Biochemist: The target is a DUF934 domain-containing protein from Alphaproteobacteria, possibly one domain of a longer protein. Here is its sequence: MALIKNGTQVSDQWLVAADDTPVQADIPTIVSYKRFLAERETLVRSRAELGVKLVPGDDVSAIAADLPRLQVVALDFPKFTDGRSYSAARLLRQRYGFQGEVRATGDVLRDQYLFMKRAGFDAFQVKDGAEAQGWIEAMGELSHYYQPAADGTPAVWAQRRAIAAAE
The binder is an 82-residue minibinder, and it starts out as: RRVRRVDMLAFLDEGAREFVEIDLTGLSLEEIIRVVRRIAEEPVVRISIMVEFEDGIIHVSRGRPTPEEVEELIRFLERVLR

Co-folded model of the target and the binder:
């Protein structure tokens, strides 16, 4: 897996711990939502940099008081079309003011980058190799604006048709 | 439910590097449907729509939608935005 932040692939120093894996002070560790709630008092007192991974259906409000202690909240996408993790990211940023890393994991599609960025995601865990490179290229994205009151073809498609006809 | 924002992305390439961004916020349902049908007449690689409410976000996306899939997308918008 590759981690993409700020338009570049970065080294991922975070361990995603199985529920029975001890948290060690010198290893930045992401634990499951369920484990975090069960072991909250011990985990927040640990010296480790700490993150929590949520899946759709997990209640962001349940960890809101702990957010100042957390460095990462990872939000899972079981399918790239699932909108629930966008809602979780928005709550983290806008309602709870979380300033740490909001990480997209699971079925993460580069087509959704702009929507994810707007919802508050700033890190993307994707397949390494060609897919990670494609993500970096997509982050240099070119948007075209379309004004809905206009009746014509958006200019970019009219231009593409004209180019195709000349070839 | 109170709609905060409605955004549409229509992708031009398989790499998701180039797209048309359409801000549908504040349009009537009829106007939104007209825009979706108009954009779907173009050679789009993918149409993605995000509807933001005060209390949540709904997302729908279709790759190279067929006319039938466009009508399914419209029916979904009718249910969500009505």
């Amino acid at each position: 897996m590759a981690l993409i932040k700020n338009g570049t692939q970065v080294s991922d120093q975070w361990l995603v711990a199985a529920d029975d894996t001890p948290v060690q002070a010198d290893i930045p560790t992401i634990v499951s939502y369920k484990r975090f709630l069960a072991e909250r008092e011990t985990l927040v007192r640990s010296r480790a940099e700490l993150g929590v991974k949520l899946v759709p259906g997990d209640d962001v409000s349940a960890i809101a008081a702990d957010l100042p202690r957390l460095q990462v909240v990872a939000l899972d996408f079981p399918k790239f079309t699932d909108g629930r993790s966008y809602s979780a990211a928005r709550l983290l940023r806008q309602r709870y003011g979380f300033q740490g890393e909001v990480r997209a994991t699971g079925d993460v599609l580069r087509d959704q980058y702009l929507f994810m960025k707007r919802a508050g995601f700033d890190a993307f865990q994707v397949k390494d190799g060609a897919e990670a490179q494609g993500w970096i290229e997509a982050m240099g994205e070119l948007s075209h604006y379309y004004q809905p009151a206009a009746d014509g073809t958006p200019a970019v498609w009219a231009q593409r048709r004209a180019i195709a006809a000349a070839e | 439910r109170r709609v905060r924002r409605v955004d549409m992305l229509a992708f031009l390439d398989e790499g998701a590097r180039e797209f048309v961004e359409i801000d549908l916020t504040g349009l009537s349902l009829e106007e939104i449907i007209r825009v979706v049908r108009r954009i779907a007449e173009e050679p789009v690689v993918r149409i993605s729509i995000m509807v933001e409410f005060e209390d949540g976000i709904i997302h729908v996306s279709r790759g190279r939608p067929t006319p039938e899939e466009v009508e399914e997308l419209i029916r979904f918008l009718e249910r969500v935005l009505r």
What does the site look like?

Structural biologist: One caution first: the complexes are computer models, and every binding effect is predicted by scoring those modelled interfaces, not measured. In them, the site combines greasy and aromatic side chains with a lot of positive charge. The target offers Y86, L114, F115, Y146, V156 and W157 for packing, and R90, R110, R118, R160 and R161 as arginines that an acidic partner can pair with. It also has an exposed strand running from L142 to Y146.

Biochemist: And how does the starting binder use that?

Structural biologist: Its first strand puts L9 against the target's L114 and F115, and A10 against W157. L12, in the loop that follows, sits on V156, W157 and R160. Its acids pair with target arginines: D7 and E21 with R118, E18 with R160, E42 with R161, E52 with R90. On strands 3 and 4, S48, M50 and H59 lie against F115. One oddity is that the binder's R4 and R5 sit close to R90 and R118, where like charges should repel.

Biochemist: The first round is L24I, in the loop after strand 2. The two side chains have the same atoms, branched differently. What happens?

Structural biologist: L24I is expected to be a far weaker binder, so the starting sequence remains the parent sequence. L24 has no steady contact with the target, and with I24 the model no longer settles on a placement it can trust. The contacts don't explain why so small a change costs so much. The cause may lie within the binder's own fold, but that is a guess.

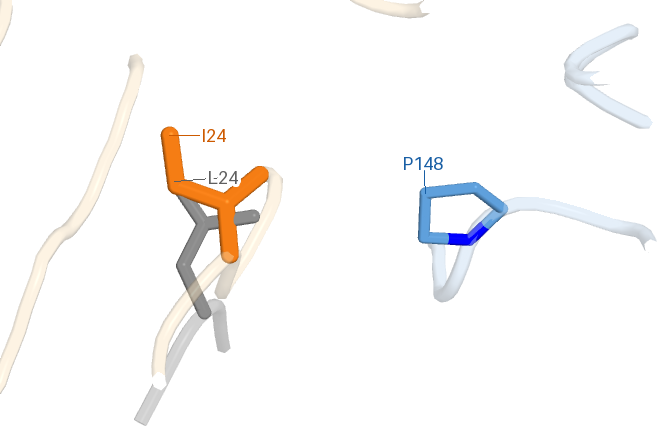
L24I in close-up, with the old side chain in gray, the new one in orange and the target's P148 in blue. Dashes in these pictures mark polar contacts in a single prediction; some don't hold up in repeat predictions, and the text doesn't count them.

Biochemist: Next is E18W, on strand 2. It trades an acid for a large aromatic.

Structural biologist: The prediction is again a far weaker binder, and the edit is dropped. E18 forms a salt bridge with the target's R160. Tryptophan has no charge to offer that arginine, which probably contributes. With W18 there is no reliable pose, so its new contacts can't be read.

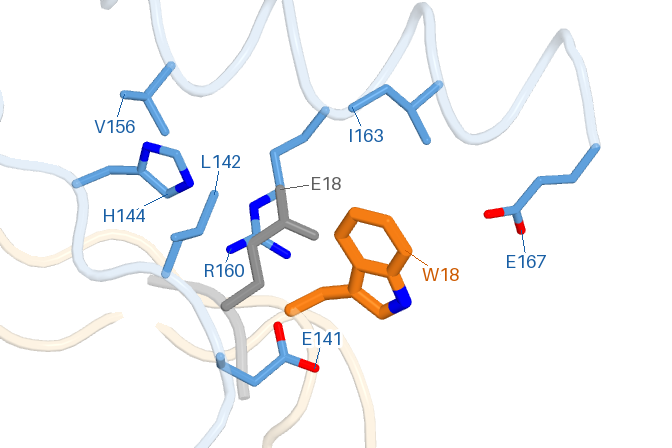
E18W in close-up, with the target's E141, L142, H144, V156, R160, I163 and E167.

Biochemist: The neighbouring position gets F19K. That removes an aromatic which touches the target's L114 and puts a positive charge in its place.

Structural biologist: F19K is expected to be a stronger binder, and it becomes the parent sequence. F19 packs on L114. K19 gives that up, and its side chain hydrogen-bonds to the backbone of A138 instead. A plausible reason is that this spot is polar enough to suit a lysine, with the target's acidic E141 nearby.

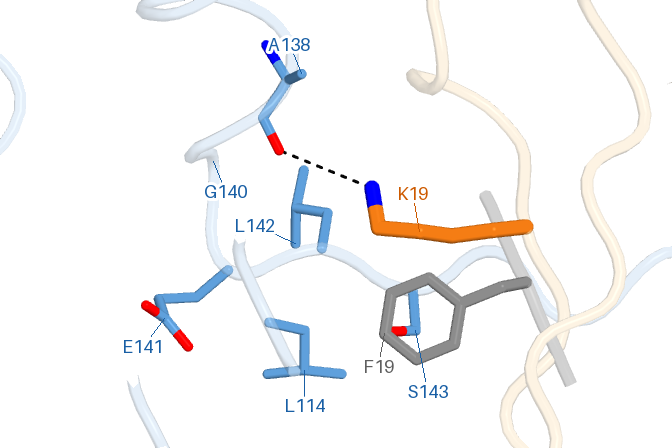
F19K in close-up, with the target's L114, A138, G140, E141, L142 and S143.

Biochemist: On top of F19K comes I22V, also on strand 2. It shortens a greasy side chain by one carbon.

Structural biologist: This one too is predicted to be a stronger binder, and it is carried forward. I22 has no steady contact, whereas V22 packs on the target's Y146. Nearby, the backbone of R17 now pairs with that of L142, and E18 packs on L142 and hydrogen-bonds to H144 while keeping R160. K19 loses its bond to A138. The smaller side chain may let the two strands sit together better.

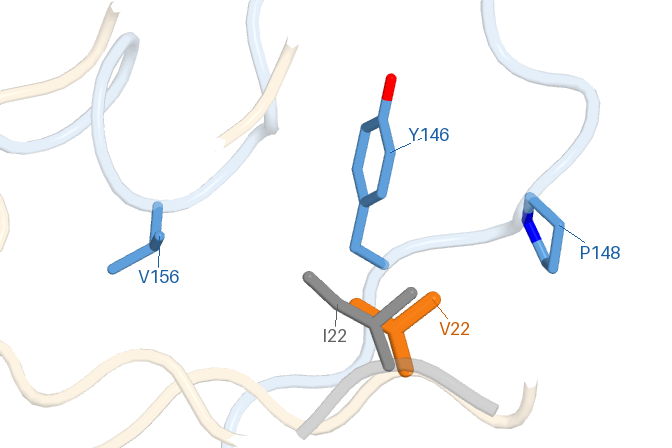
I22V in close-up, with the target's Y146, P148 and V156.

Biochemist: L12 already sits among V156, W157 and R160. L12F makes it bigger and aromatic. Does that fill the pocket better?

Structural biologist: No, L12F is expected to be a weaker binder, and the parent sequence stands. F12 still packs on R160 but loses V156 and W157. R17 and E18 also lose their contacts with L142, and E18 its bond to H144. There are gains, with K19 bonding to A138 again and D23 reaching Y145, but they don't make up for it. The ring is probably too bulky to fit where leucine does.

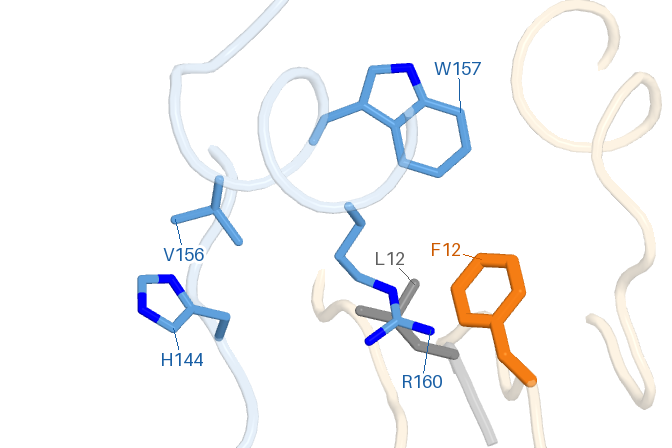
L12F in close-up, with the target's H144, V156, W157 and R160.

Biochemist: V44F is a similar idea in the loop before strand 3. V44 packs on W157, and a phenylalanine could give that tryptophan a ring to stack against.

Structural biologist: V44F is predicted to be a far weaker binder and isn't kept. F44 does still pack on W157, so the intended contact survives. The losses are elsewhere: L12 comes away from V156 and R160, and R17 loses its backbone pairing with L142. The likely reason is size, with the larger ring disturbing its surroundings.

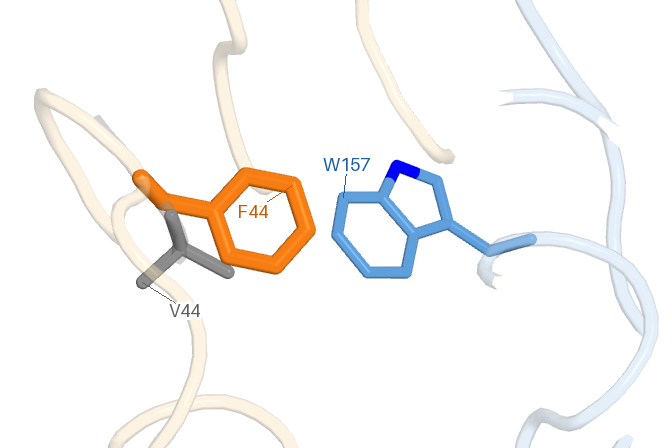
V44F in close-up, with the target's W157.

Biochemist: F11W enlarges a side chain that is already aromatic. F11 is on strand 1 and lies against the target's D111.

Structural biologist: The prediction is a far weaker binder, so F11 stays. The model finds no dependable placement for the complex with W11, which leaves no new contacts to compare. Tryptophan's extra bulk is the obvious suspect, though the contacts can't confirm it.

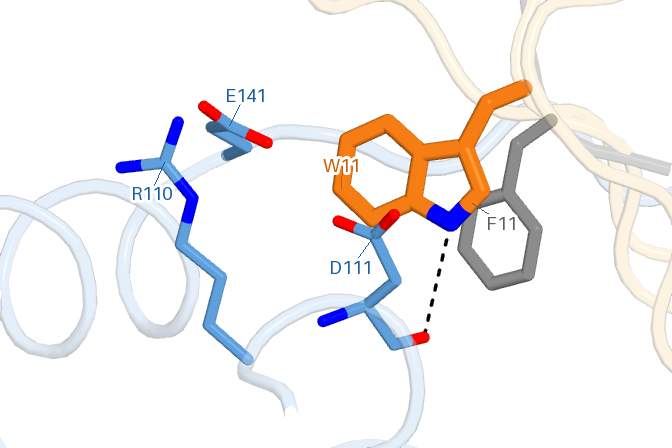
F11W in close-up, with the target's R110, D111 and E141.

Biochemist: E42F sits in the loop after helix 1. E42 packs on W157 and pairs with R161, so this edit swaps charge for more greasy surface.

Structural biologist: It is expected to be a weaker binder, and the parent sequence is unchanged. F42 keeps W157 and adds T153 and P154, so it touches more of the target than E42 does. But it can't form the salt bridge with R161, and the neighbouring P43 loses W157. Losing the charge pair probably outweighs the added packing.

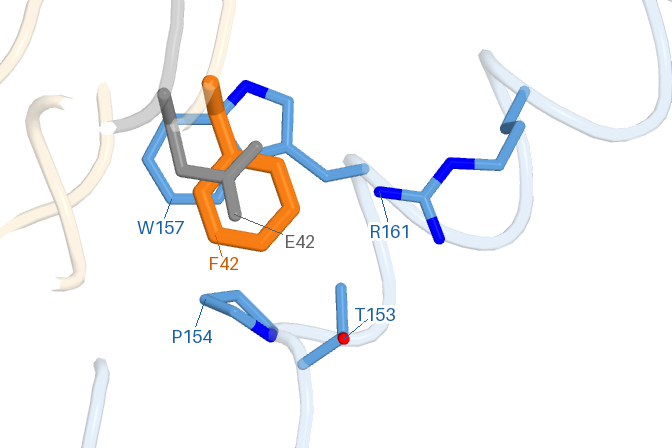
E42F in close-up, with the target's T153, P154, W157 and R161.

Biochemist: L27I is another leucine-to-isoleucine swap in the same loop as L24. This time the residue touches the target, at P148.

Structural biologist: Here little changes: L27I is expected to bind about as well as the parent sequence, and so it isn't adopted. Both side chains pack on P148. They are equally greasy and the same size, which fits the flat result.

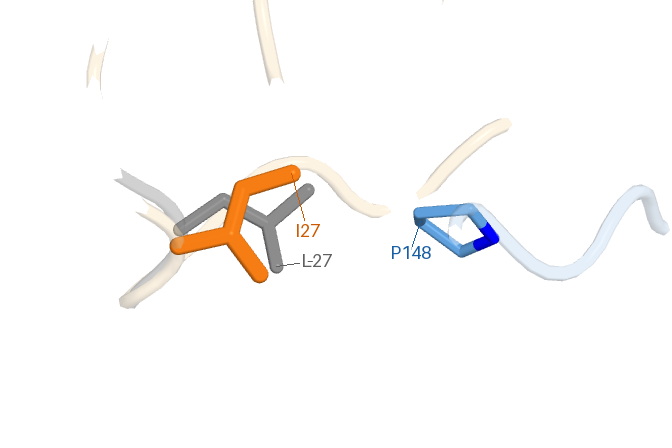
L27I in close-up, with the target's P148.

Biochemist: G15E places an acid in the loop between strands 1 and 2, close to the target's R110. On charge alone it looks appealing.

Structural biologist: Even so, G15E is predicted to be a weaker binder and is set aside. E15 only grazes R110 and A138, much as G15 does, and forms no salt bridge. Meanwhile E21 stops packing on S143. Glycine is the most flexible residue, so the loop may need it, but the contacts don't settle that.

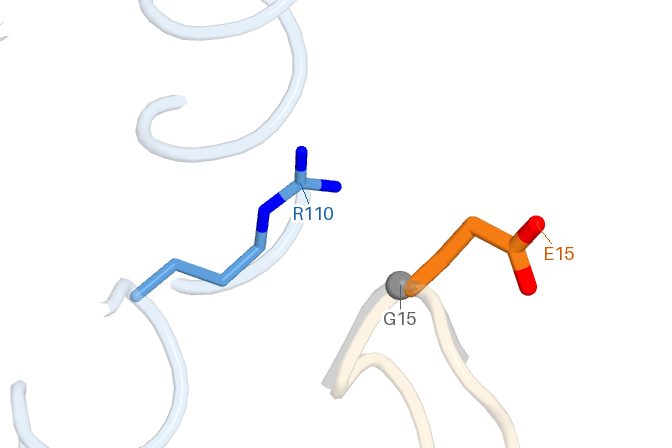
G15E in close-up, with the target's R110.

Biochemist: Position 18 comes up again with E18F. By now E18 packs on L142 and H144, hydrogen-bonds to H144 and pairs with R160.

Structural biologist: E18F is expected to be a far weaker binder, and E18 is retained. F18 has only a marginal touch on L142, and both the bond to H144 and the salt bridge with R160 are gone. K19 also swaps its backbone pairing with L142 for a side-chain bond to A138, and P43 leaves W157. A phenylalanine has no charge for R160, which is the simplest reading and also fits the tryptophan result here.

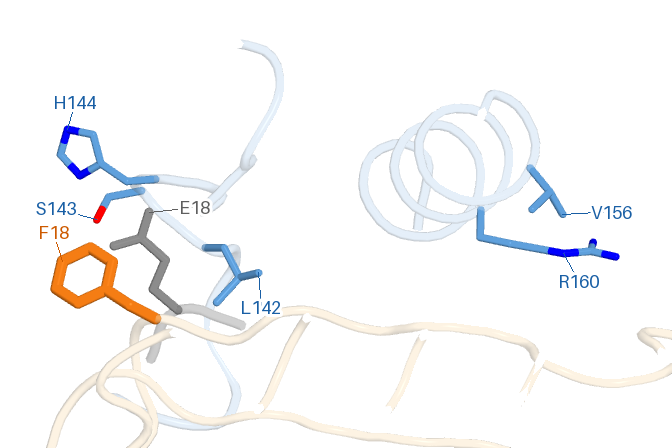
E18F in close-up, with the target's L142, S143, H144, V156 and R160.

Biochemist: H59Y is on strand 4, at the other end of the interface. H59 lies between the target's Y86 and F115.

Structural biologist: H59Y is predicted to be a stronger binder, and it joins the parent sequence. Y59 packs on the same two residues, so the listed contacts don't separate the two versions. Tyrosine's larger, less polar ring may simply suit two aromatic neighbours better.

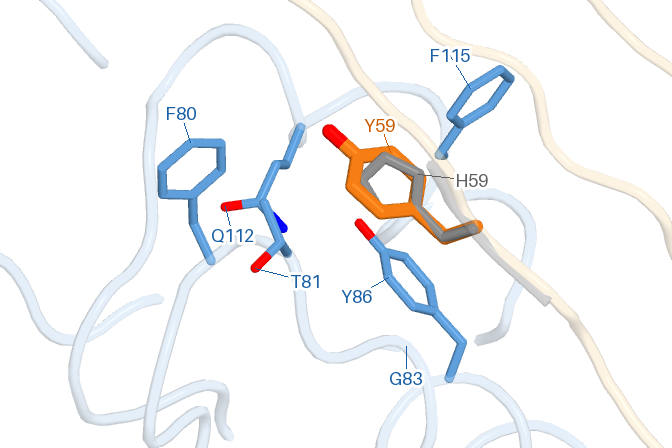
H59Y in close-up, with the target's F80, T81, G83, Y86, Q112 and F115.

Biochemist: I39A trims a helix 1 residue that packs on Y146 and W157. I'd expect a loss of greasy contact.

Structural biologist: Some contact is lost, yet I39A is expected to be about as strong a binder as the parent sequence, which stays as it is. A39 keeps W157 but not Y146. The whole pose shifts: L12 leaves V156 and W157, while V20 picks up H144 and V156. Those new contacts may offset the losses.

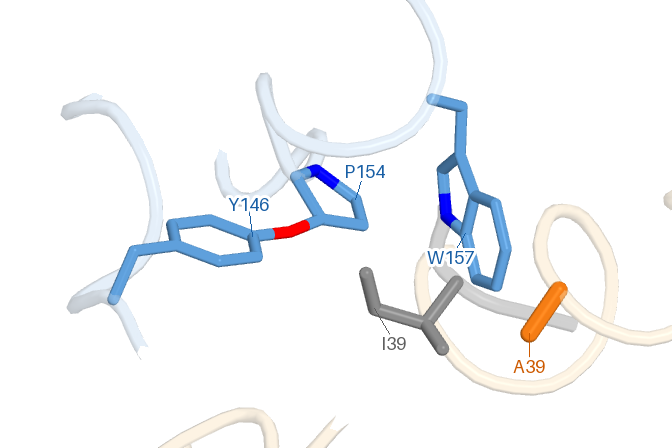
I39A in close-up, with the target's Y146, P154 and W157.

Biochemist: The same position then gets I39Q, which keeps some length but makes the side chain polar.

Structural biologist: I39Q is predicted to be a weaker binder, and I39 remains. Q39 has no steady contact with the target, and L12 loses V156, W157 and R160. Set beside the alanine result, this suggests that polarity hurts here more than lost size does.

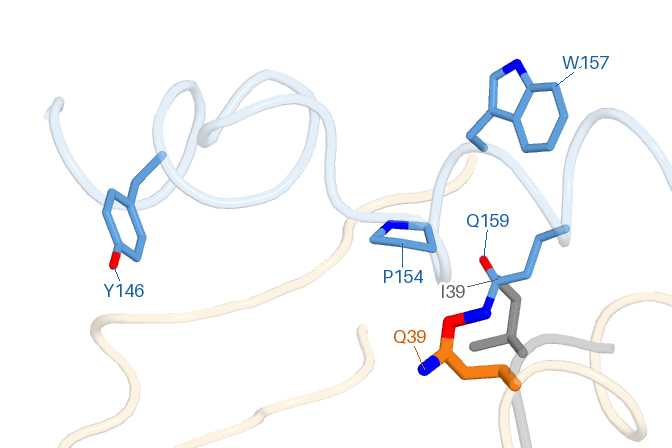
I39Q in close-up, with the target's Y146, P154, W157 and Q159.

Biochemist: D7S, on strand 1, removes an acid that pairs with R118. Is that charge essential?

Structural biologist: Apparently not, since D7S is expected to bind about equally well, though with no gain it isn't adopted. S7 still packs on F115 and replaces the salt bridge with a hydrogen bond to R118. E21 also pairs with R118 in the parent sequence, which may soften the loss.

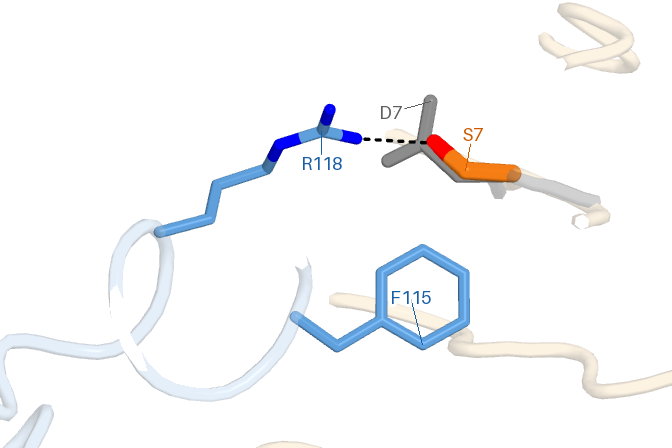
D7S in close-up, with the target's F115 and R118.

Biochemist: Which sequence does that leave as the overall best?

Structural biologist: The starting design plus F19K+I22V+H59Y, which is expected to be a far stronger binder than the start: RRVRRVDMLAFLDEGAREKVEVDLTGLSLEEIIRVVRRIAEEPVVRISIMVEFEDGIIYVSRGRPTPEEVEELIRFLERVLR
In its modelled interface, K19 pairs with the target's E141, V22 packs on Y146, and Y59 lies on Y86 and F115. The backbone of strand 2 bonds with the target's L142, H144 and Y146.

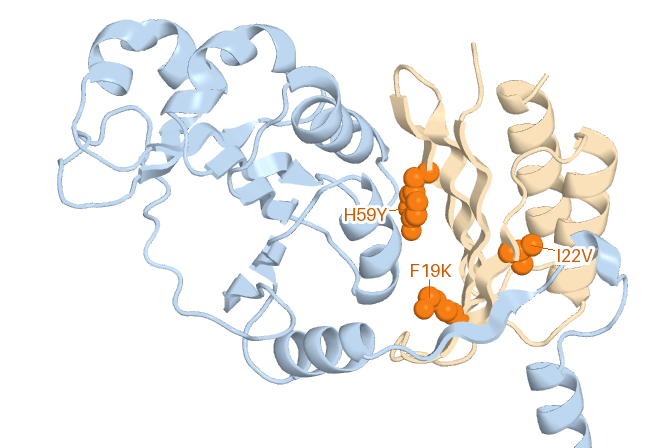
The whole final complex, with the target in pale blue, the binder in pale orange and the side chains that differ from the start as orange spheres.

Biochemist: So what does this target want from a binder?

Structural biologist: The predictions favor a strand laid along L142 to Y146, with side chains matched to what each one meets. Position 18 should stay acidic, facing R160 and H144, since both aromatics tried there do far worse. Position 19 favors lysine over phenylalanine, and position 22 favors valine over isoleucine. Position 42 also does better as an acid, near R161, than as phenylalanine.

Biochemist: And the greasy part?

Structural biologist: Around W157 and V156, the predictions favor modest side chains: leucine at 12 and valine at 44, with phenylalanine worse at both. Position 39 tolerates isoleucine or alanine but not glutamine. Against Y86 and F115, tyrosine at 59 is preferred to histidine.

Biochemist: What should a designer avoid?

Structural biologist: Adding bulk where the fit is already close, including tryptophan at 11, and giving up an acid that faces an arginine without a substitute. Position 7 shows that a serine can sometimes stand in. G15 and L24 are best left alone, even though their contacts don't say why. R4 and R5, close to target arginines, remain untested and would be reasonable places to look next.